The target is a DUF3820 family protein, or possibly one domain of it. Its binding site is largely helical and mixes hydrophobic side chains with charged and polar ones, including several glutamates.

Target sequence: MNLGSSPDPNHLIELANYKMPFGKYEGRYLANIPEYYFVWFKQKGFPEGKLGRMMAEMYELKLNGLEGLVQKLIKK

Starting antibody Fv: VH: EVQLVESGGGLVQPGGSLRLSCAASGFSPSRLGAHWVRQAPGKGLEWVASIFPSVSFSSYADSVKGRFTISADTSKNTAYLQMNSLRAEDTAVYYCARAGSSSVSGPYRRGFAYWGQGTLVTVSS VL: DIQMTQSPSSLSASVGDRVTITCRASQSIDRILAWYQQKPGKAPKLLIYSAFIRNSGVPSRFSGSRSGTDFTLTISSLQPEDFATYYCQQKKGSTRTFGQGTKVEIK

A model of the two together, with the target as the first chain:
């Protein structure tokens, strides 16, 4: 099965608007949380479930300099 | 042991098509990005395309946009490059590459830490 | 797109020399820069990522530094196995552009 070769706009929009539900950055869009916080979670393990998947995806975007793609999708 | 193996290169006429594959082994199945880099004979490295399956995103060098399509099958840990409307200037060794880590607990390397040995594509009449 | 201007395009050096190779980015790329070594007929090998961090197994004579948009690869004491072509690569945004390369040759 081939994964799409282009972005799924709905997934990227959801990722862009996903907020941290606890901790130091509670209520902040994941896209606006500093990279060092994701490094800490990477070392300890991301949370189970949807939050963990979203955090891992956001971390990949930050590591590859791609967070700008989702930051412009944040709803105002 | 981590290994990337390209296949699918060969001789093709201008206007033709080829599909390259990059099979990864020694990685845990992952949604980490995959990349294609080419090198024309006697020339430098040129980035061609990248795919990030976890966010369903791909990007292309201007020289190949509209002609090449990168895709991935994460269940097979394999990336693909579909090359259409081939031109003589597409003649190169095509490498696949990956950044990141081969294990969950290893350091994430932002550069392309893993490379295949390349597959030659020759576009010639 | 971000342009990477690598200099020099080639240099000659002797074993034991200190060698410096520079890449200038056309705009800020933060520290999202990597250095690669390539020998003829071989795939590139990652030396440095995030401008400063040596990849596993890379000798300590290789180091990276940054001043603004200028990035430098330094080989503190050139060894016979270091004669190769070196490339920088930026990874900010959606593109992954390489510099044109620097060939390091025996003097």
């Amino acid at each position: 099965m081939n994964l799409g070769s282009s972005p799924d706009p709905n997934h990227l929009i959801e990722l862009a608007n996903y907020k941290m539900p606890f901790g130091k950055y509670e209520g902040r869009y994941l896209a606006n949380i500093p990279e060092y916080y994701f490094v800490w979670f990477k070392q300890k393990g991301f949370p189970e479930g949807k939050l963990g998947r979203m955090m891992a995806e956001m971390y990949e975007l930050k590591l590859n300099g791609l967070e700008g793609l989702v930051q412009k999708l944040i709803k105002k | 042991e981590v290994q990337l193996v390209e296949s699918g290169g060969g001789l093709v006429q201008p206007g033709g098509s080829l599909r390259l594959s990059c099979a990864a082994s020694g990685f845990s199945p992952s949604r980490l990005g995959a990349h294609w880099v080419r090198q024309a004979p006697g020339k430098g490295l040129e980035w061609v395309a990248s795919i990030f399956p976890s966010v369903s995103f791909s990007s292309y060098a201007d020289s190949v946009k509209g002609r090449f399509t990168i895709s991935a099958d994460t269940s097979k840990n394999t990336a693909y490059l579909q090359m259409n409307s081939l031109r003589a200037e597409d003649t190169a060794v095509y490498y696949c590459a990956r950044a990141g880590s081969s294990s969950v607990s290893g350091p994430y390397r932002r550069g392309f830490a893993y490379w295949g040995q390349g597959t030659l594509v020759t576009v010639s009449s | 797109d971000i342009q990477m201007t690598q200099s020099p395009s080639s240099l000659s050096a002797s074993v034991g020399d200190r060698v410096t190779i520079t890449c200038r980015a056309s705009q800020s790329i933060d520290r999202i820069l990597a250095w690669y070594q390539q020998k003829p007929g071989k795939a590139p090998k990652l030396l440095i990522y995030s401008a400063f961090i040596r990849n596993s197994g890379v000798p300590s004579r290789f180091s990276g530094s940054r001043s603004g948009t200028d990035f430098t690869l330094t080989i503190s004491s050139l060894q016979p196995e270091d004669f190769a072509t070196y490339y920088c690569q930026q990874k900010k945004g959606s593109t992954r552009t390489f510099g044109q390369g620097t060939k390091v040759e025996i003097k």

Residues are numbered sequentially along each chain. At the start, heavy-chain CDR-H2 lies against target L61, N64 and L66, while CDR-H3 reaches target E35, K42 and L63. Light-chain CDR-L3 hydrogen bonds to the target backbone at N64 and G65. All structures and outcomes here are computed predictions, untested by experiment.

## Trial 1

Heavy-chain I51L and S54N with light-chain G93P score below the starting design. Originally, heavy-chain S54 hydrogen bonds to target E60, heavy-chain I51 grazes target G4, and light-chain G93 shares a backbone hydrogen bond with target G65. Proline restricts the backbone and might disturb that last bond, but the variant cannot be placed reliably. The start remains the working design.

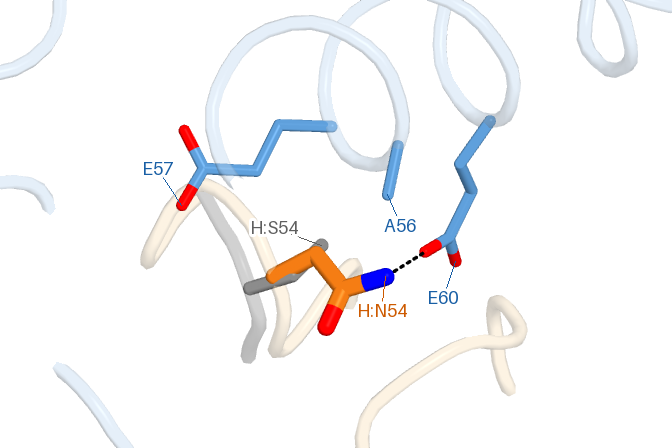
Heavy-chain S54N beside target A56, E57 and E60, with the old side chain gray, the new one orange and target residues blue. Here and below, any dashes link polar atoms that lie close in one sampled model; the text counts only contacts that most of the models share.

## Trial 2

With heavy-chain S56G and light-chain K91A and G93T, predicted binding is weaker. Beforehand, heavy-chain S56 contacts target P7 and D8, and light-chain K91 brushes target N64 and G65. No dependable pose emerges. Both replacements of light-chain G93 accompany a decline, though neither is tested alone.

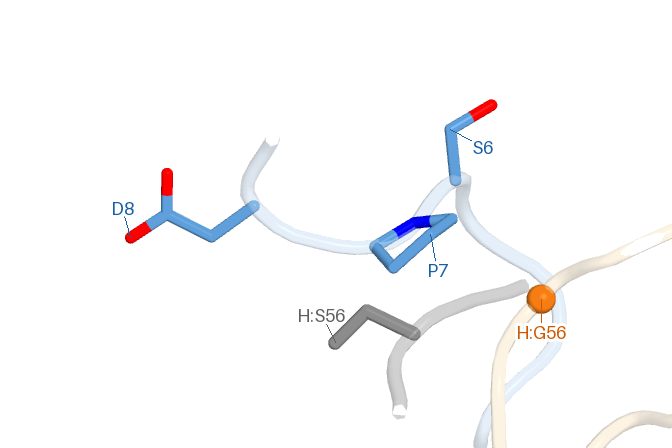
Heavy-chain S56G beside target S6, P7 and D8.

## Trial 3

Heavy-chain L32R, V55L and S58L are together predicted to be deleterious. Of the original residues, only the valine makes substantial contact, against target E57 and L61. The variant's placement is uncertain, leaving the loss unexplained.

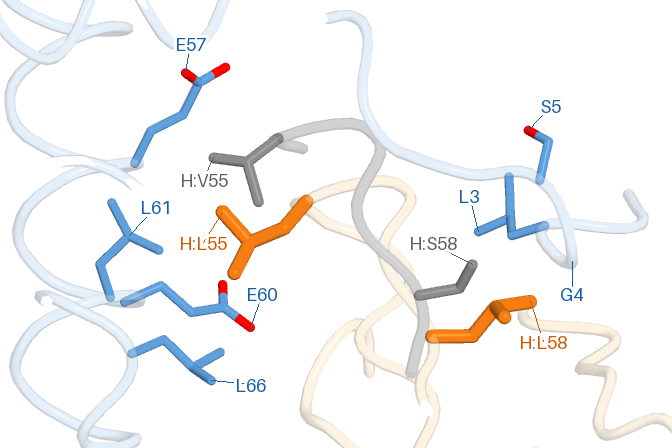
Heavy-chain V55L and S58L with target S5, E57, E60 and L61.

## Trial 4

Heavy-chain S54I, S56G and Y108M score above the working design and are carried forward. The isoleucine trades a hydrogen bond to target E60 for packing against target E57, E60 and L61. Where tyrosine met target L63 and hydrogen bonded to N64, methionine contacts target E35, V39, Y59, K62 and L63. Both new side chains plausibly suit a surface where the carbon stems of charged residues adjoin hydrophobic ones.

The glycine gives up its predecessor's hold on target P7 and D8. The pose also shifts, rearranging the light-chain hydrogen bonds, and no single mutation can take the credit.

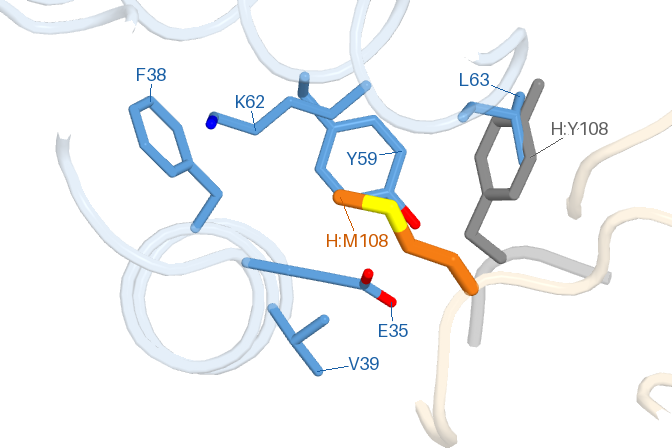
Heavy-chain Y108M among target E35, V39, Y59, K62 and L63, with the old binder laid onto the new pose.

## Trial 5

Heavy-chain M108L with light-chain R31K makes predicted binding much weaker. The arginine has no stable target contact, whereas the methionine is extensively engaged, making its replacement the likelier cause. Branched leucine may fit poorly where a flexible chain lies, although there is no reliable pose to confirm this.

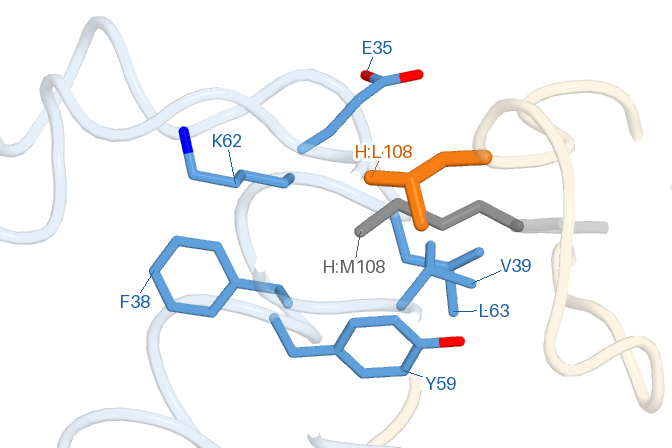
Heavy-chain M108L among target E35, V39, Y59, K62 and L63.

## Trial 6

Heavy-chain G33N and S103E score below the working design. The asparagine gains a hydrogen bond to target E60, while the glutamate merely swaps a glancing contact with target K42 for one with Q43. As the pose shifts, heavy-chain L32, I54 and M108 lose packing against target E60, L61 and E35, respectively. These losses may outweigh the new bond and the restored light-chain bonds.

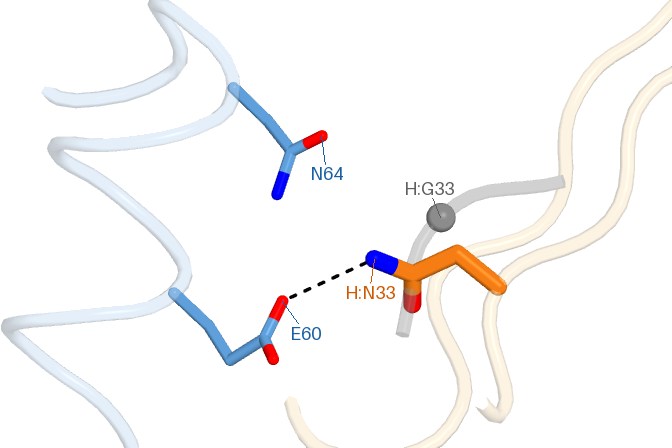
Heavy-chain G33N beside target E60 and N64.

## Trial 7

Heavy-chain G33H and F52Y are predicted to be strongly deleterious. In the working design, the glycine sits near target E60 and the phenylalanine rests on target N64 and L66. An added ring and hydroxyl could crowd this region, but the new contacts cannot be established.

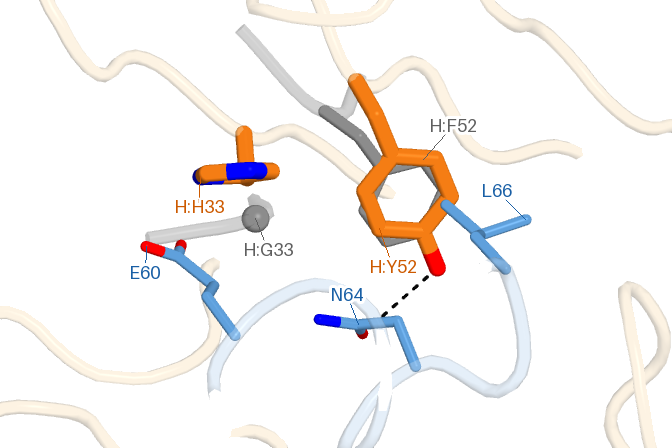
Heavy-chain F52Y and G33H with target E60, N64 and L66.

## Trial 8

After heavy-chain S101R, S105G and R110I, predicted binding is weaker. Heavy-chain R110 forms a salt bridge with target E35 and hydrogen bonds to the backbone of target K62 and L63, which an isoleucine side chain cannot do. That is a plausible cost, but the pose is unresolved, and the replaced serines also meet the target, at K42 and more faintly at Q43.

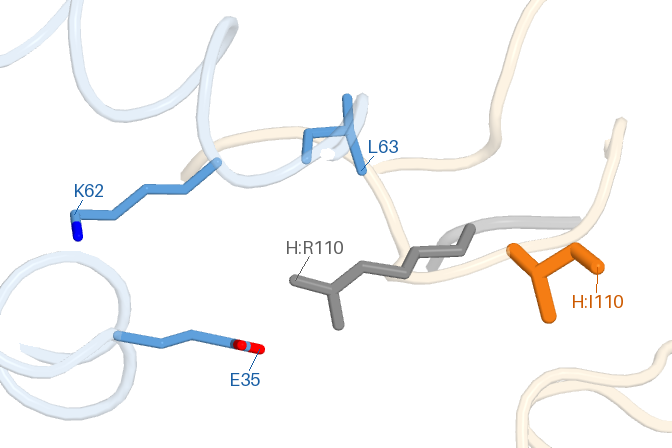
Heavy-chain R110I near target E35, K62 and L63, with the variant laid onto the earlier pose.

## Trial 9

Heavy-chain F52K, P53K and P107I score far below the working design. Neither proline makes much target contact, though both may shape their loops. Replacing the aromatic ring on target L66 with a charge is probably costly, but without a trustworthy pose this remains an inference.

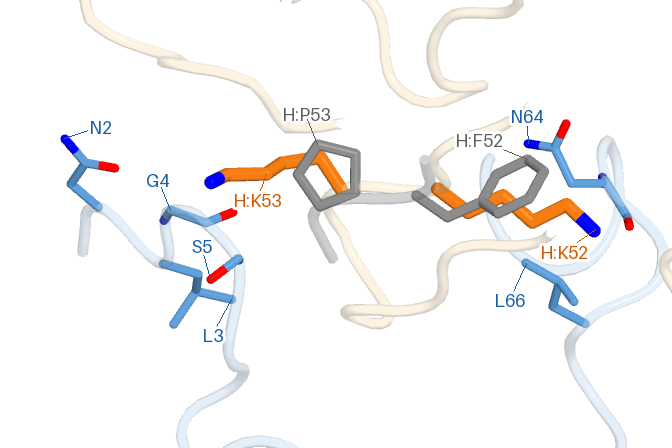
Heavy-chain F52K and P53K with target L3, G4, N64 and L66, the variant laid onto the earlier pose.

## Trial 10

With heavy-chain R31Y and S102Y, predicted binding is stronger, and both join the working design. Heavy-chain Y31 packs against target E57 and E60, which arginine only skimmed, suggesting that a broad ring serves here better than an opposite charge. Heavy-chain V55 also gains contact with target L69. Heavy-chain position 102 has no persistent contact before or after, although an indirect contribution is possible.

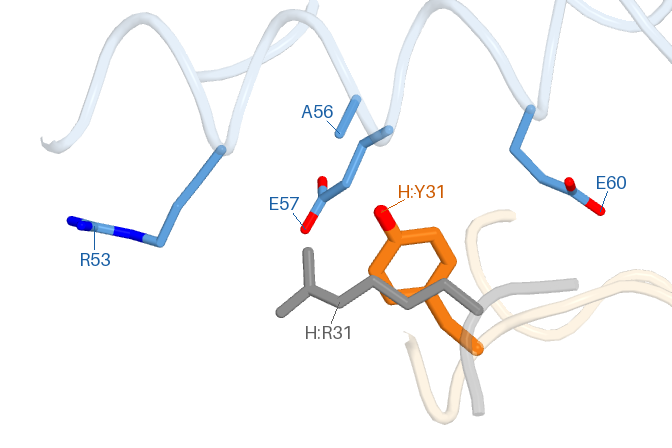
Heavy-chain R31Y beside target R53, A56, E57 and E60.

## Trial 11

Heavy-chain G33S and V55L are predicted to be roughly neutral and are not kept. Serine hydrogen bonds to target E60, as the glycine backbone does in the working design. Leucine retains target L61 but exchanges L69 for E57 and E60. The shifted pose adds contacts with target S5, S6 and A56 while removing packing by heavy-chain Y31 and L32, so gains and losses may cancel.

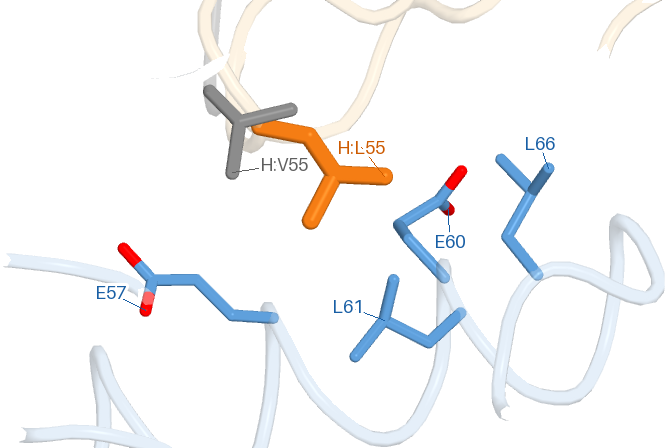
Heavy-chain V55L with target E57, E60, L61 and L66, the old binder laid onto the new pose.

## Trial 12

Heavy-chain A99P and light-chain K92Y give much weaker predicted binding. Proline packs against target L63, which alanine hardly reaches, while light-chain position 92 still makes no lasting contact. The pose moves, separating heavy-chain Y31 from target E57 and E60 and heavy-chain V55 from target L69. Proline's backbone constraint may be responsible.

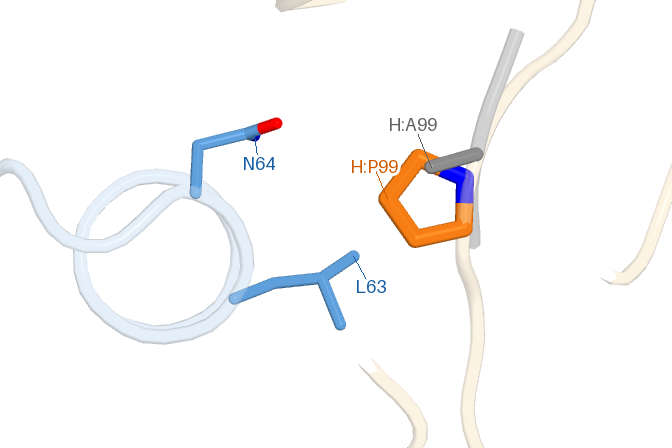
Heavy-chain A99P beside target L63 and N64.

## Trial 13

Heavy-chain V55F and A99L score far below the working design. Leucine settles against target L63, and phenylalanine keeps target L61 while reaching L12 instead of L69. Meanwhile, heavy-chain I54 loses target E60 and L61, and heavy-chain Y31 loses target E60. The bulky ring may disrupt neighbouring packing, though this pair alone cannot assign the cause.

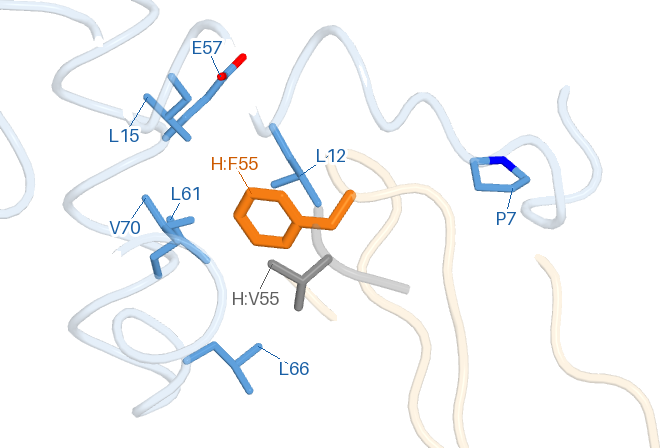
Heavy-chain V55F among target L12, L15, L61 and L66.

## Trial 14

Heavy-chain V55L and P107T with light-chain S94G are predicted to be deleterious. Leucine again leaves target L69 for E57 and E60, while the threonine and glycine make only marginal contacts. Heavy-chain CDR-H3 gains interactions in the shifted pose, but heavy-chain I54 loses target L61 and heavy-chain Y31 loses its packing. Together with trial 11, this suggests that the leucine competes with that tyrosine for the same glutamates.

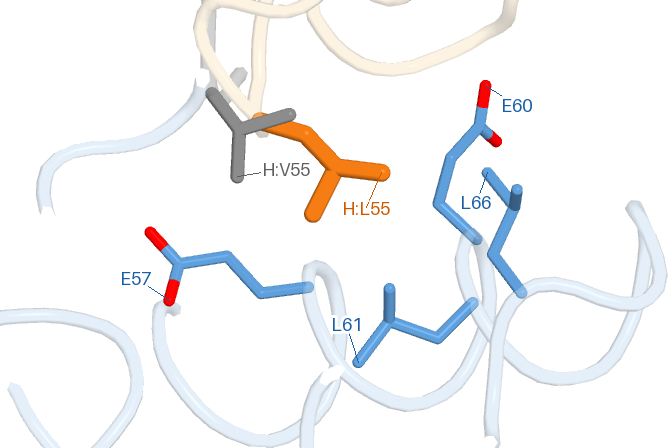
Heavy-chain V55L near target E57, E60, L61 and L66, with the old binder laid onto the new pose.

## Trial 15

With heavy-chain Y102S, G106W and P107F, predicted binding is far weaker. The tyrosine has no regular target contact, and the glycine and proline only brush target V39. Two large rings might alter the loop's shape, but no credible pose is available to show it.

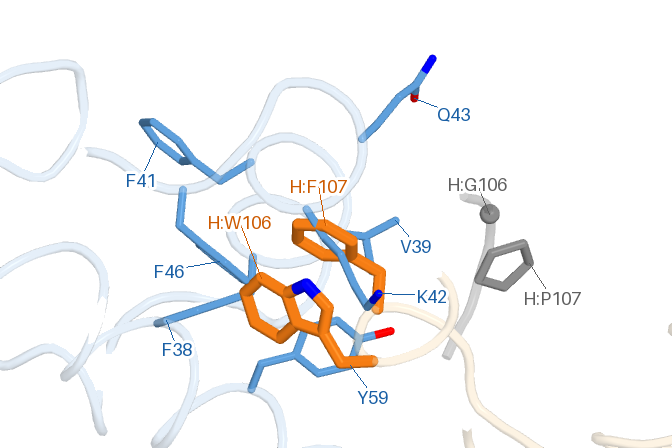
Heavy-chain G106W and P107F near target F38, V39, K42 and Q43, with the variant laid onto the earlier pose.

## Trial 16

Heavy-chain G33S, S58T and A99L are predicted to be beneficial and are retained. The new serine keeps glycine's backbone hydrogen bond to target E60 and adds side-chain bonds to target E60 and N64. Leucine turns a slight contact with target L63 into packing, while threonine loses a faint contact with target S5. G33S and A99L each appeared earlier alongside a larger residue at heavy-chain position 55, which may have masked their value.

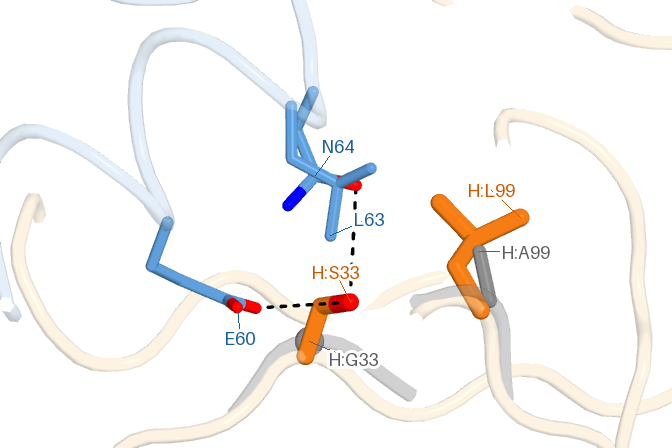
Heavy-chain G33S and A99L with target E60, L63 and N64.

## The final design

The best design combines the mutations from trials 4, 10 and 16, all in the heavy chain. It scores far above the start, and its interface is predicted with confidence.

Final sequence: VH: EVQLVESGGGLVQPGGSLRLSCAASGFSPSYLSAHWVRQAPGKGLEWVASIFPIVGFTSYADSVKGRFTISADTSKNTAYLQMNSLRAEDTAVYYCARLGSYSVSGPMRRGFAYWGQGTLVTVSS VL: DIQMTQSPSSLSASVGDRVTITCRASQSIDRILAWYQQKPGKAPKLLIYSAFIRNSGVPSRFSGSRSGTDFTLTISSLQPEDFATYYCQQKKGSTRTFGQGTKVEIK

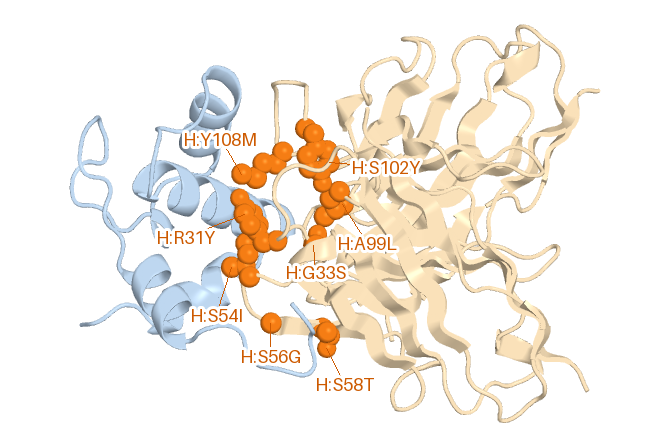
The final complex, with the target pale blue, the binder pale orange and side chains that differ from the start as orange spheres.

Along target E57, E60 and L61, the predictions favor aromatic and aliphatic packing, supplied by heavy-chain Y31, L32 and I54. They favor a small hydrogen-bonding side chain, heavy-chain S33, at target E60 and N64, aromatic heavy-chain F52 on target N64 and L66, and compact heavy-chain V55 against target L69. Around target L63, the preferred set is hydrophobic heavy-chain L99, flexible M108 and positively charged R110, which also pairs with target E35.

Because mutations come in groups, the exclusions are tentative. In the heavy chain, the predictions argue against residues larger than serine at 33 or valine at 55, proline at 99, leucine at 108, bulky rings at 106 and 107, and replacement of F52 or R110. More generally, they favor new contacts that leave the neighbouring packing intact.